# Mutations in a minibinder against a Kangiella GCN5-related N-acetyltransferase

The target is a GCN5-related N-acetyltransferase from Kangiella.

Target sequence: MVIGENSITSFESNQFCMRLITESDQSFYISLFTDSETMHHIGDPLNQSEAVKRFKKELTSSNQNPSKNMLWIITTEAEDKKMGLIGISQRSIFNGNWELGVILAKQAVDKGIAKEAIKSLTRKLLGKLKIDELYGRIKHKNYVSISMVKSLGFENYKNDEDYGYWVYKKKNWG

Starting minibinder sequence: GYSEEDERDVREIAYLMGEAATPKEFEEELPDVVRQAGMTKEMAKDLKRLFLEFYPIFEAEKAAQQ

Here is the predicted structure of the unmutated complex.
Amino acid sequence: MVIGENSITSFESNQFCMRLITESDQSFYISLFTDSETMHHIGDPLNQSEAVKRFKKELTSSNQNPSKNMLWIITTEAEDKKMGLIGISQRSIFNGNWELGVILAKQAVDKGIAKEAIKSLTRKLLGKLKIDELYGRIKHKNYVSISMVKSLGFENYKNDEDYGYWVYKKKNWG
Amino acid sequence: GYSEEDERDVREIAYLMGEAATPKEFEEELPDVVRQAGMTKEMAKDLKRLFLEFYPIFEAEKAAQQ
Repeated sequence: MVIGENSITSFESNQFCMRLITESDQSFYISLFTDSETMHHIGDPLNQSEAVKRFKKELTSSNQNPSKNMLWIITTEAEDKKMGLIGISQRSIFNGNWELGVILAKQAVDKGIAKEAIKSLTRKLLGKLKIDELYGRIKHKNYVSISMVKSLGFENYKNDEDYGYWVYKKKNWG
Repeated sequence: GYSEEDERDVREIAYLMGEAATPKEFEEELPDVVRQAGMTKEMAKDLKRLFLEFYPIFEAEKAAQQ
């Protein structure tokens, strides 16, 4: 069976699979964005109504072609055990460039999943989209994420009171 | 012990905190850092030890730049 080779519907690493969100992911998505511990370095937790609304918007957006926002579920193997989300979005604050975001469920944060998911995504992007750089914002007190992105080769290029601003250039994609 | 990769991660995080945080801020952020990085008790103990080694070095560097 030949799947639509010109889209990024799924990709994988040695241990994890990433697939575009579907309707079946709603309760998992809500569980992440309404949890104060999970949202600690991201922002204020959403209430349930806000999370549902945002999920539906993200689901519609991720299924468009071309899309300005793609969001994947990180799972273990074929079991579809949900570990987190990885996504890219075109953002005006980055002059239309793509911002990378990762959010992990509490049971997943201690397993190097974010690092592997980012590496898998950049390998897939090399042949599929005209994306040469990924951007990110990381709160200054998020030392764990700062350490992780530095180890991947992200470069800090700007800071403000709340965030460090990072770019992951294609030359550093391994 | 624990793996060399985990040792490097603990050291890097301690280095970042030593540069950016006061001892009070270190203690306030420590529970979240331990949880987010999945640190064992042994790793967290080493993180504290390394922070206490790095922090005064960065304070001395800042003072020398005055």

Nothing here has been tested at the bench, and all structures and effects on binding are computed predictions.

## Glutamate 12 to aspartate

Mutating glutamate 12 to aspartate, in the binder's first helix, is predicted to be tolerated. The glutamate rests against target Ser147 and forms a salt bridge with target Lys150, whereas aspartate, one methylene shorter, only grazes the serine and makes no bridge. This suggests that the ion pair contributes little on its own. The starting design remains the parent sequence.

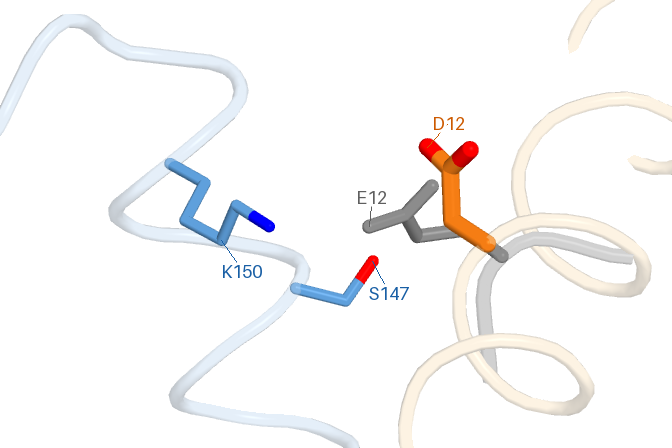
Glutamate 12 to aspartate near target Ser147 and Lys150, with the old side chain in gray, the new one in orange and target residues in blue. Here and below, any dashes link polar atoms that lie close in one sampled model; the discussion ignores those that don't recur across predictions.

## Lysine 41 to glycine

Predicted affinity is essentially unchanged when lysine 41, in the binder's third helix, is mutated to glycine. Neither residue makes a lasting contact with the target, which probably explains the indifference. Elsewhere, small gains by binder Ile13 and Ala20 accompany small losses by Glu29 and Asp32. The mutation is not retained.

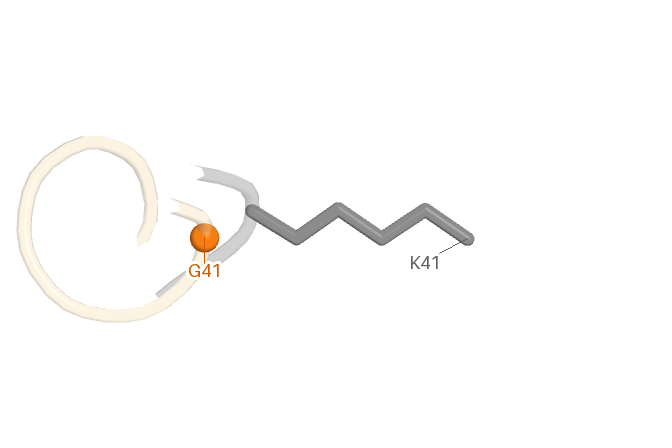
Lysine 41 to glycine, with no target residue near enough to be drawn.

## Alanine 37 to serine

A design with alanine 37 mutated to serine ranks level with the parent sequence. Both small side chains lie against target Val144 from the binder's second helix. The added hydroxyl finds no hydrogen-bonding partner on the target but appears to fit, and alanine stays in place.

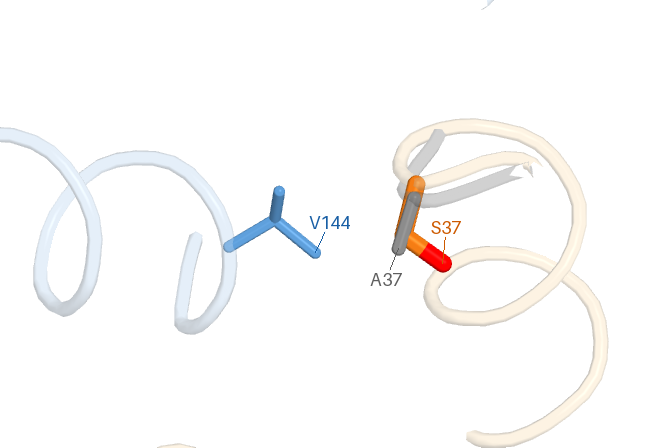
Alanine 37 to serine beside target Val144.

## Glutamine 36 to glutamate

Changing glutamine 36 to glutamate, also in the second helix, leaves the design about as likely to bind, by the model. The glutamine hydrogen bonds to target Asn142 and Ser145. Glutamate, which has no amide to donate a hydrogen bond, bonds to target His41 instead, while binder Asp32 loses its hold on that histidine. Both side chains pack against target Val144, so the polar partners seem exchangeable while this packing persists. The parent sequence keeps glutamine.

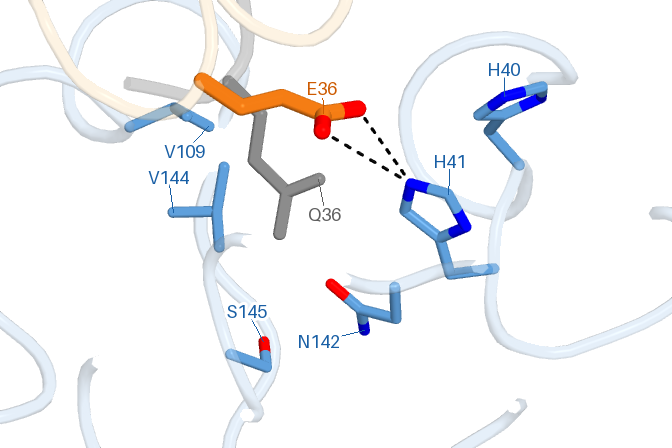
Glutamine 36 to glutamate among target His40, His41, Val109, Asn142, Val144 and Ser145.

## Leucine 16 to histidine

The mutation of leucine 16 to histidine is predicted to be severely damaging. From the first helix, leucine presses against Ile146 and Ser147 on a target helix. Histidine still reaches Ile146 but trades Ser147 for Lys150. A flat, polar imidazole is probably a poor substitute for an aliphatic side chain next to the isoleucine, and the mutation is discarded.

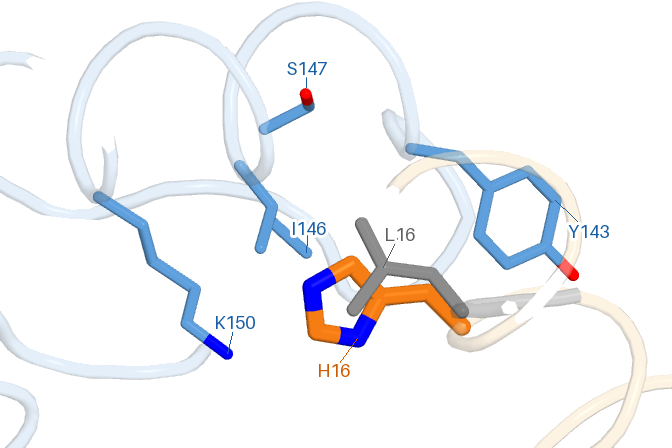
Leucine 16 to histidine facing target Tyr143, Ile146, Ser147 and Lys150.

## Valine 33 to tyrosine

With valine 33 mutated to tyrosine, the design is far less likely to bind, by the model. The valine, in the second helix, only brushes target Tyr143 and Val144. The tyrosine design cannot be placed reliably on the target, so its contacts are unknown. One possibility is that the space around the valine is too tight for an aromatic ring. Valine is kept.

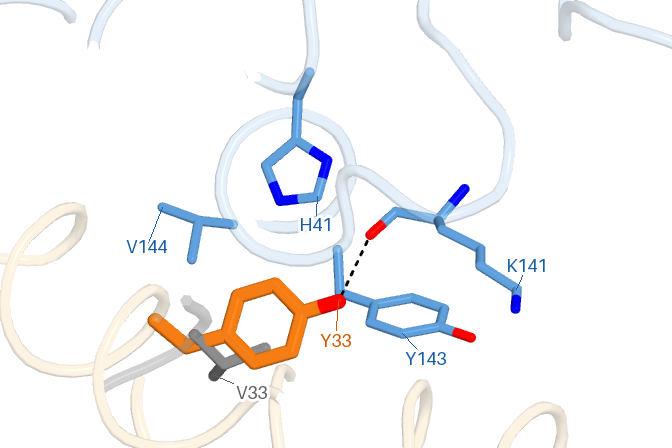
Valine 33 to tyrosine, shown with target His41, Lys141, Tyr143 and Val144.

## Leucine 16 to tyrosine

Predicted affinity decreases when leucine 16 is mutated to tyrosine. The ring keeps the contact with target Ile146 and meets Tyr143 in place of Ser147. Binder Ala21 and Val33 gain contacts, but Glu12 separates from target Ser147 and Lys150, and Ile13 from target Val144. The larger side chain seems to fit only by shifting the first helix, and the parent sequence is unchanged.

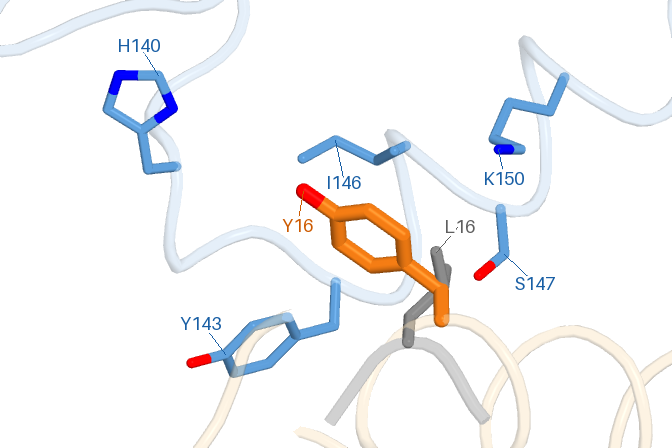
Leucine 16 to tyrosine amid target His140, Tyr143, Ile146, Ser147 and Lys150.

## Leucine 16 to lysine

Mutating leucine 16 to lysine gives a design that ranks far lower than the parent sequence. Lysine retains the contact with target Ile146, loses Ser147, and brings a positive charge close to that of target Lys150. Repulsion plausibly compounds the loss of leucine's branched, nonpolar shape. New contacts made by binder Ile13 do not rescue the design, which is set aside.

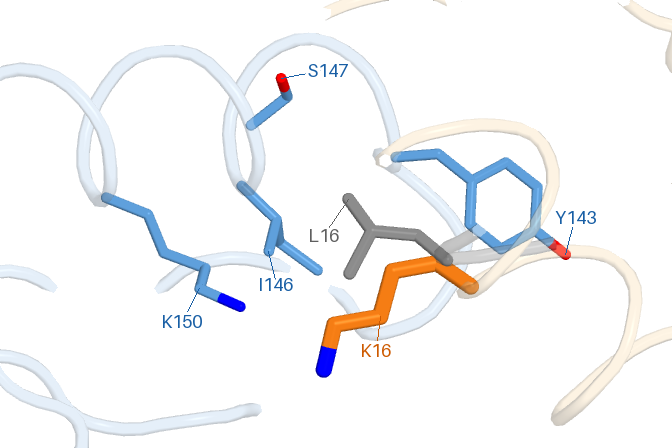
Leucine 16 to lysine opposite target Tyr143, Ile146, Ser147 and Lys150.

## Alanine 20 to valine

The model predicts that alanine 20 to valine, farther along the first helix, is tolerated. Alanine scarcely reaches target Tyr143, while valine packs against it. Binder Glu25 gains a salt bridge to target Lys141, but Glu29 loses its packing on both Lys141 and Tyr143. Contact appears to be redistributed with no net benefit, and the mutation is not carried forward.

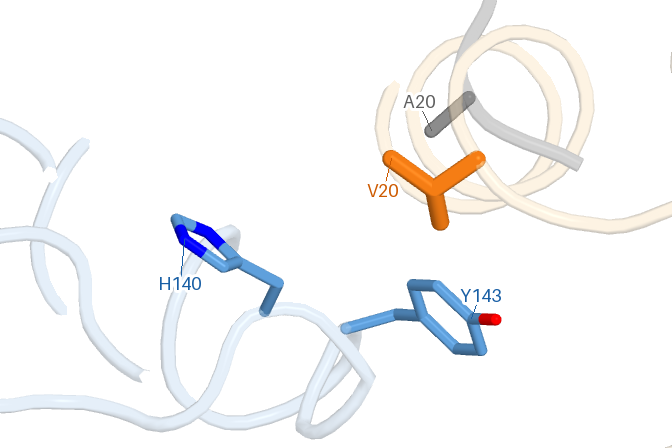
Alanine 20 to valine near target His140 and Tyr143.

## Methionine 17 to phenylalanine

Predicted affinity is lower with methionine 17 mutated to phenylalanine. Both side chains pack against target Tyr143 from the first helix. Binder Glu29 loses its contact with that ring, while Asp6, Ala20 and Val33 gain contacts with the target, so the contacts alone do not explain the decline. Flexible methionine may conform to the tyrosine better than a rigid ring does, and it stays in the parent sequence.

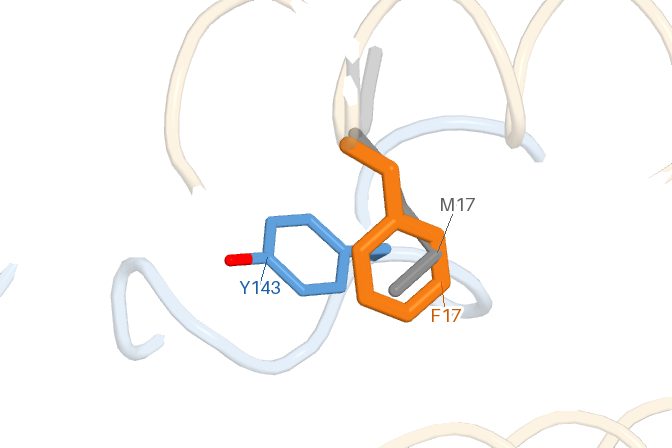
Methionine 17 to phenylalanine against target Tyr143.

## Aspartate 32 to valine

Replacing aspartate 32 with valine makes no appreciable difference to predicted affinity. In the second helix, the aspartate touches target His40 and His41 and hydrogen bonds to the latter. Valine touches only His40. Binder Glu29 takes over the bond to His41, giving up its salt bridge to target Lys141, which suggests that neighboring polar groups can stand in for each other here. The mutation is not adopted.

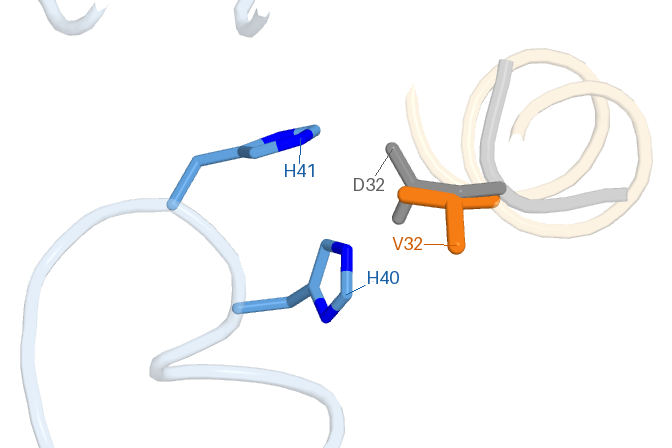
Aspartate 32 to valine beside target His40 and His41.

## Leucine 16 to phenylalanine

Predicted affinity falls sharply on mutating leucine 16 to phenylalanine. The ring preserves leucine's contacts with target Ile146 and Ser147 and adds Lys150, while binder Glu12 loses its packing on Ser147. Hydrophobicity alone is therefore unlikely to be enough. Together with the histidine, tyrosine and lysine designs, this points to a preference for leucine's size and shape, although the contacts do not show why tyrosine is the least harmful replacement. Leucine is retained.

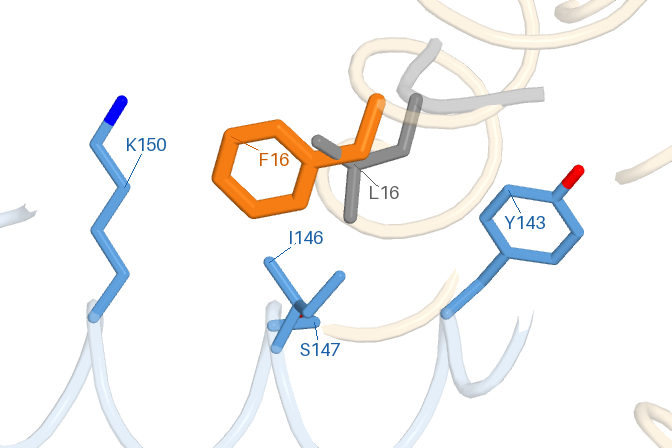
Leucine 16 to phenylalanine with target Tyr143, Ile146, Ser147 and Lys150.

## Methionine 17 to asparagine

The design carrying methionine 17 to asparagine is much less likely to bind, by the model. Methionine lies against target Tyr143, but with asparagine no dependable arrangement of the complex emerges. A short, polar amide would be expected to cover an aromatic ring poorly, and asparagine is also a weak helix former. The mutation is dropped.

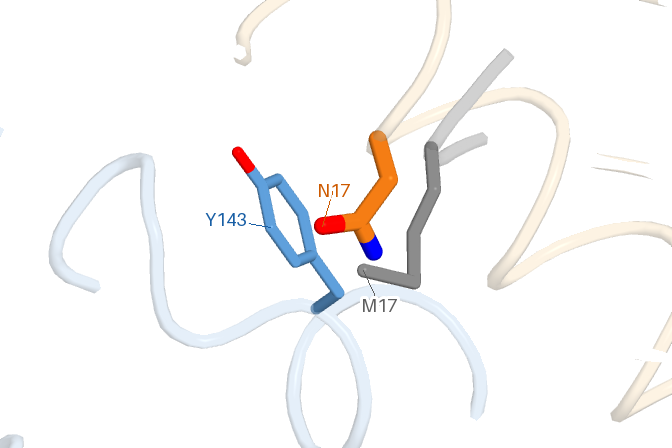
Methionine 17 to asparagine, shown with target Tyr143.

## Alanine 37 to lysine

Alanine 37 to lysine ranks about the same as the parent sequence. Lysine packs against target Val144 as alanine does, and no other contact changes. Its hydrocarbon stem can presumably lie along the valine while the charged tip remains in solvent, so the position seems to have room for a long side chain. The parent sequence keeps alanine.

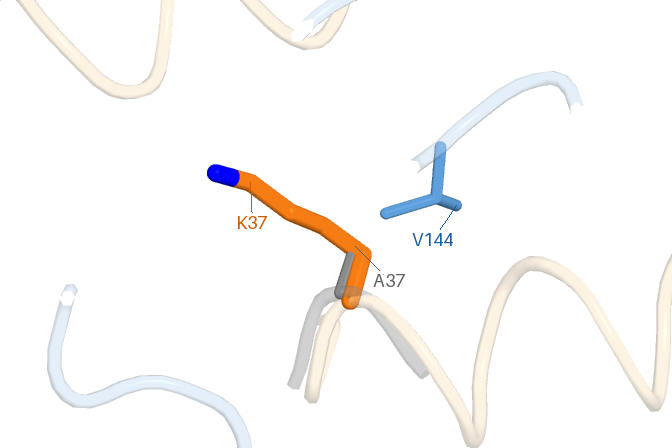
Alanine 37 to lysine next to target Val144.

## Alanine 37 to valine

Mutating alanine 37 to valine is predicted to be damaging. The contact with target Val144 persists, and binder Val33 joins it. However, binder Gln36 loses its hydrogen bond to target Ser145, and Glu29 exchanges its salt bridge with target Lys141 for a bond to His41. Since lysine is tolerated, overall size is an unlikely cause. Valine branches right next to the backbone, which may crowd the interface or strain the helix. It is not kept.

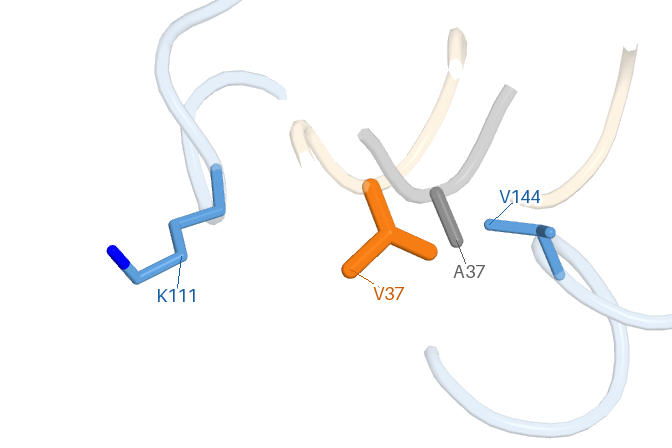
Alanine 37 to valine near target Lys111 and Val144.

## Alanine 37 to tyrosine

Predicted affinity increases when alanine 37 is mutated to tyrosine. The new side chain keeps the contact with target Val144 and extends to target Lys111, which alanine, serine, lysine and valine do not engage. Tyrosine branches farther from the backbone than valine, and its ring offers a broad surface for the lysine to lie against, a likely source of the gain. Binder Ile13 and Ala20 also pick up packing contacts, while Glu29 and Asp32 lose some. This design becomes the parent sequence.

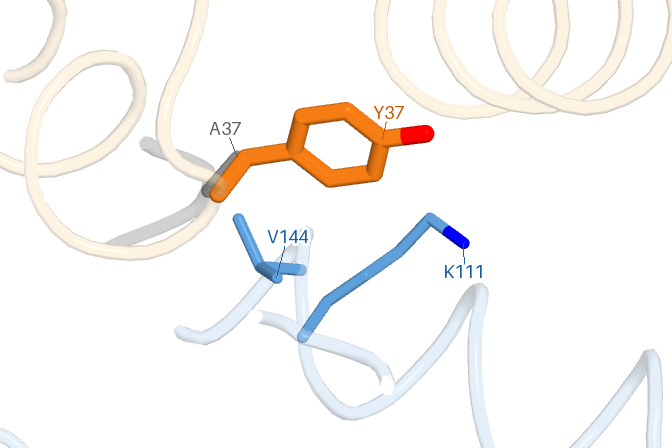
Alanine 37 to tyrosine with target Lys111 and Val144.

## Alanine 20 to arginine

On the Tyr37 background, alanine 20 to arginine is predicted to be advantageous. Alanine already touches target Tyr143 in this parent sequence. Arginine keeps that packing and also hydrogen bonds to the backbone of His140, in a target loop. Binder Ile13 and Leu16 now meet Tyr143, although Leu16 leaves Ser147, and Glu25 forms a salt bridge with target Lys141. The earlier valine design has the same Tyr143 packing from position 20 and the same salt bridge without benefit, so the backbone bond is the likelier explanation. Arg20 joins Tyr37 in the parent sequence.

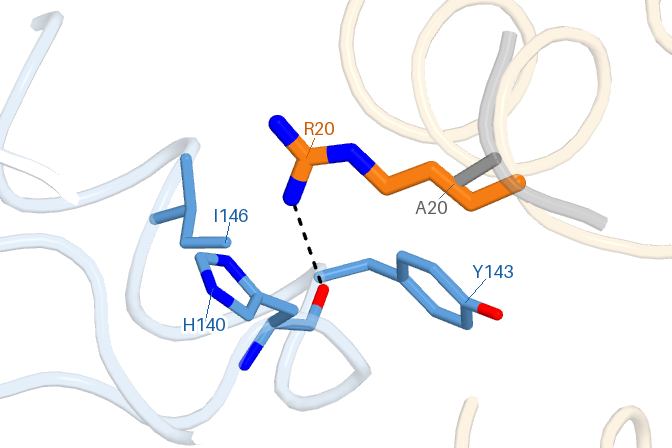
Alanine 20 to arginine alongside target His140, Tyr143 and Ile146.

## Arginine 20 to glutamine

A design with arginine 20 mutated to glutamine ranks lower than the parent sequence. Glutamine still packs against target Tyr143 but makes no bond to the His140 backbone, and binder Glu29 loses its packing on Tyr143. The shorter, neutral side chain can donate hydrogen bonds in principle, so the result supports the inference that arginine's reach to the loop matters. Arginine stays.

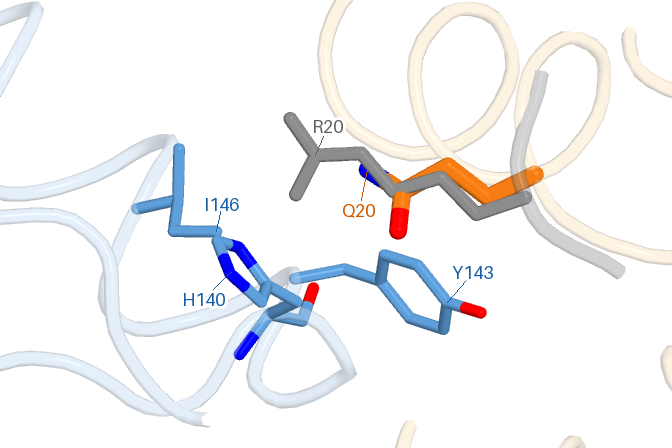
Arginine 20 to glutamine near target His140, Tyr143 and Ile146.

## Methionine 17 to lysine

Predicted affinity is far lower after methionine 17 is mutated to lysine. In place of a complex with methionine against target Tyr143, the model finds no trustworthy binding mode. Lysine is similarly long and flexible, but it would bring a charge to a nonpolar contact. With the phenylalanine and asparagine results, this suggests that the position needs a side chain that is both pliable and hydrophobic. The mutation is not retained.

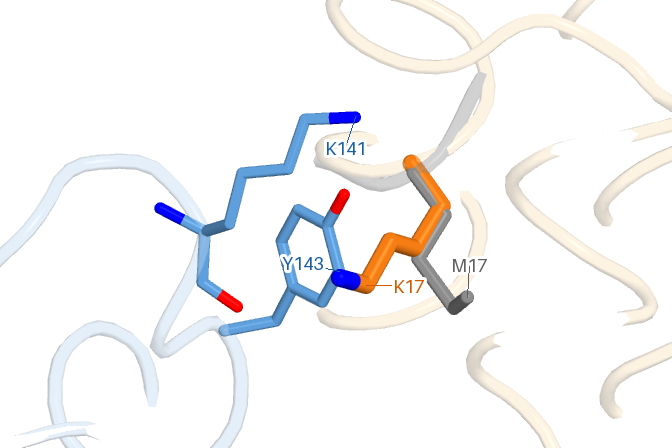
Methionine 17 to lysine, with the variant overlaid on the pose of the parent sequence and target Lys141 and Tyr143 drawn.

## The final design

The best design combines alanine 37 to tyrosine with alanine 20 to arginine. It ranks far higher than the starting design, and its interface is predicted with confidence.

Final sequence: GYSEEDERDVREIAYLMGERATPKEFEEELPDVVRQYGMTKEMAKDLKRLFLEFYPIFEAEKAAQQ

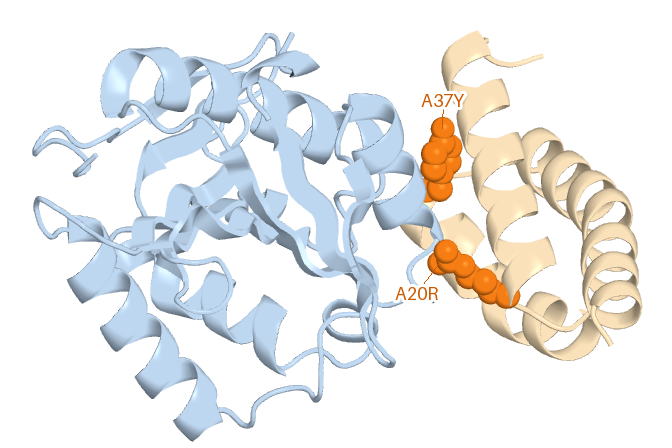
The final complex, with the target in pale blue, the binder in pale orange and the side chains that differ from the start as orange spheres.

## What the predictions favor for this target

The modelled interface centers on the target helix bearing Tyr143, Val144, Ile146 and Ser147, which binder Ile13, Leu16, Met17 and Val33 cover with nonpolar side chains. The predictions favor leucine at position 16, flexible methionine at 17 and a compact residue such as valine at 33. Ile13 touches three of these target residues but is untested by mutation.

Around this core, the predictions favor side chains that keep their packing and reach a further partner. Tyrosine at binder position 37 spans target Val144 and Lys111, and arginine at 20 lies on target Tyr143 while bonding to the His140 backbone. Acidic binder residues pair with the surrounding target lysines: Glu5 with Lys111 and Lys115, Asp6 with Lys111, Glu12 with Lys150, and Glu25 and Glu29 with Lys141. Binder Arg35 likewise pairs with target Glu37. The polar positions that are mutated, 12, 32 and 36, each tolerate a substitution, so their individual bonds appear less critical than the core.

The predictions disfavor aromatic rings at binder positions 16, 17 and 33, polar or positively charged residues at 16 and 17, valine at 37, and shortening Arg20 to glutamine.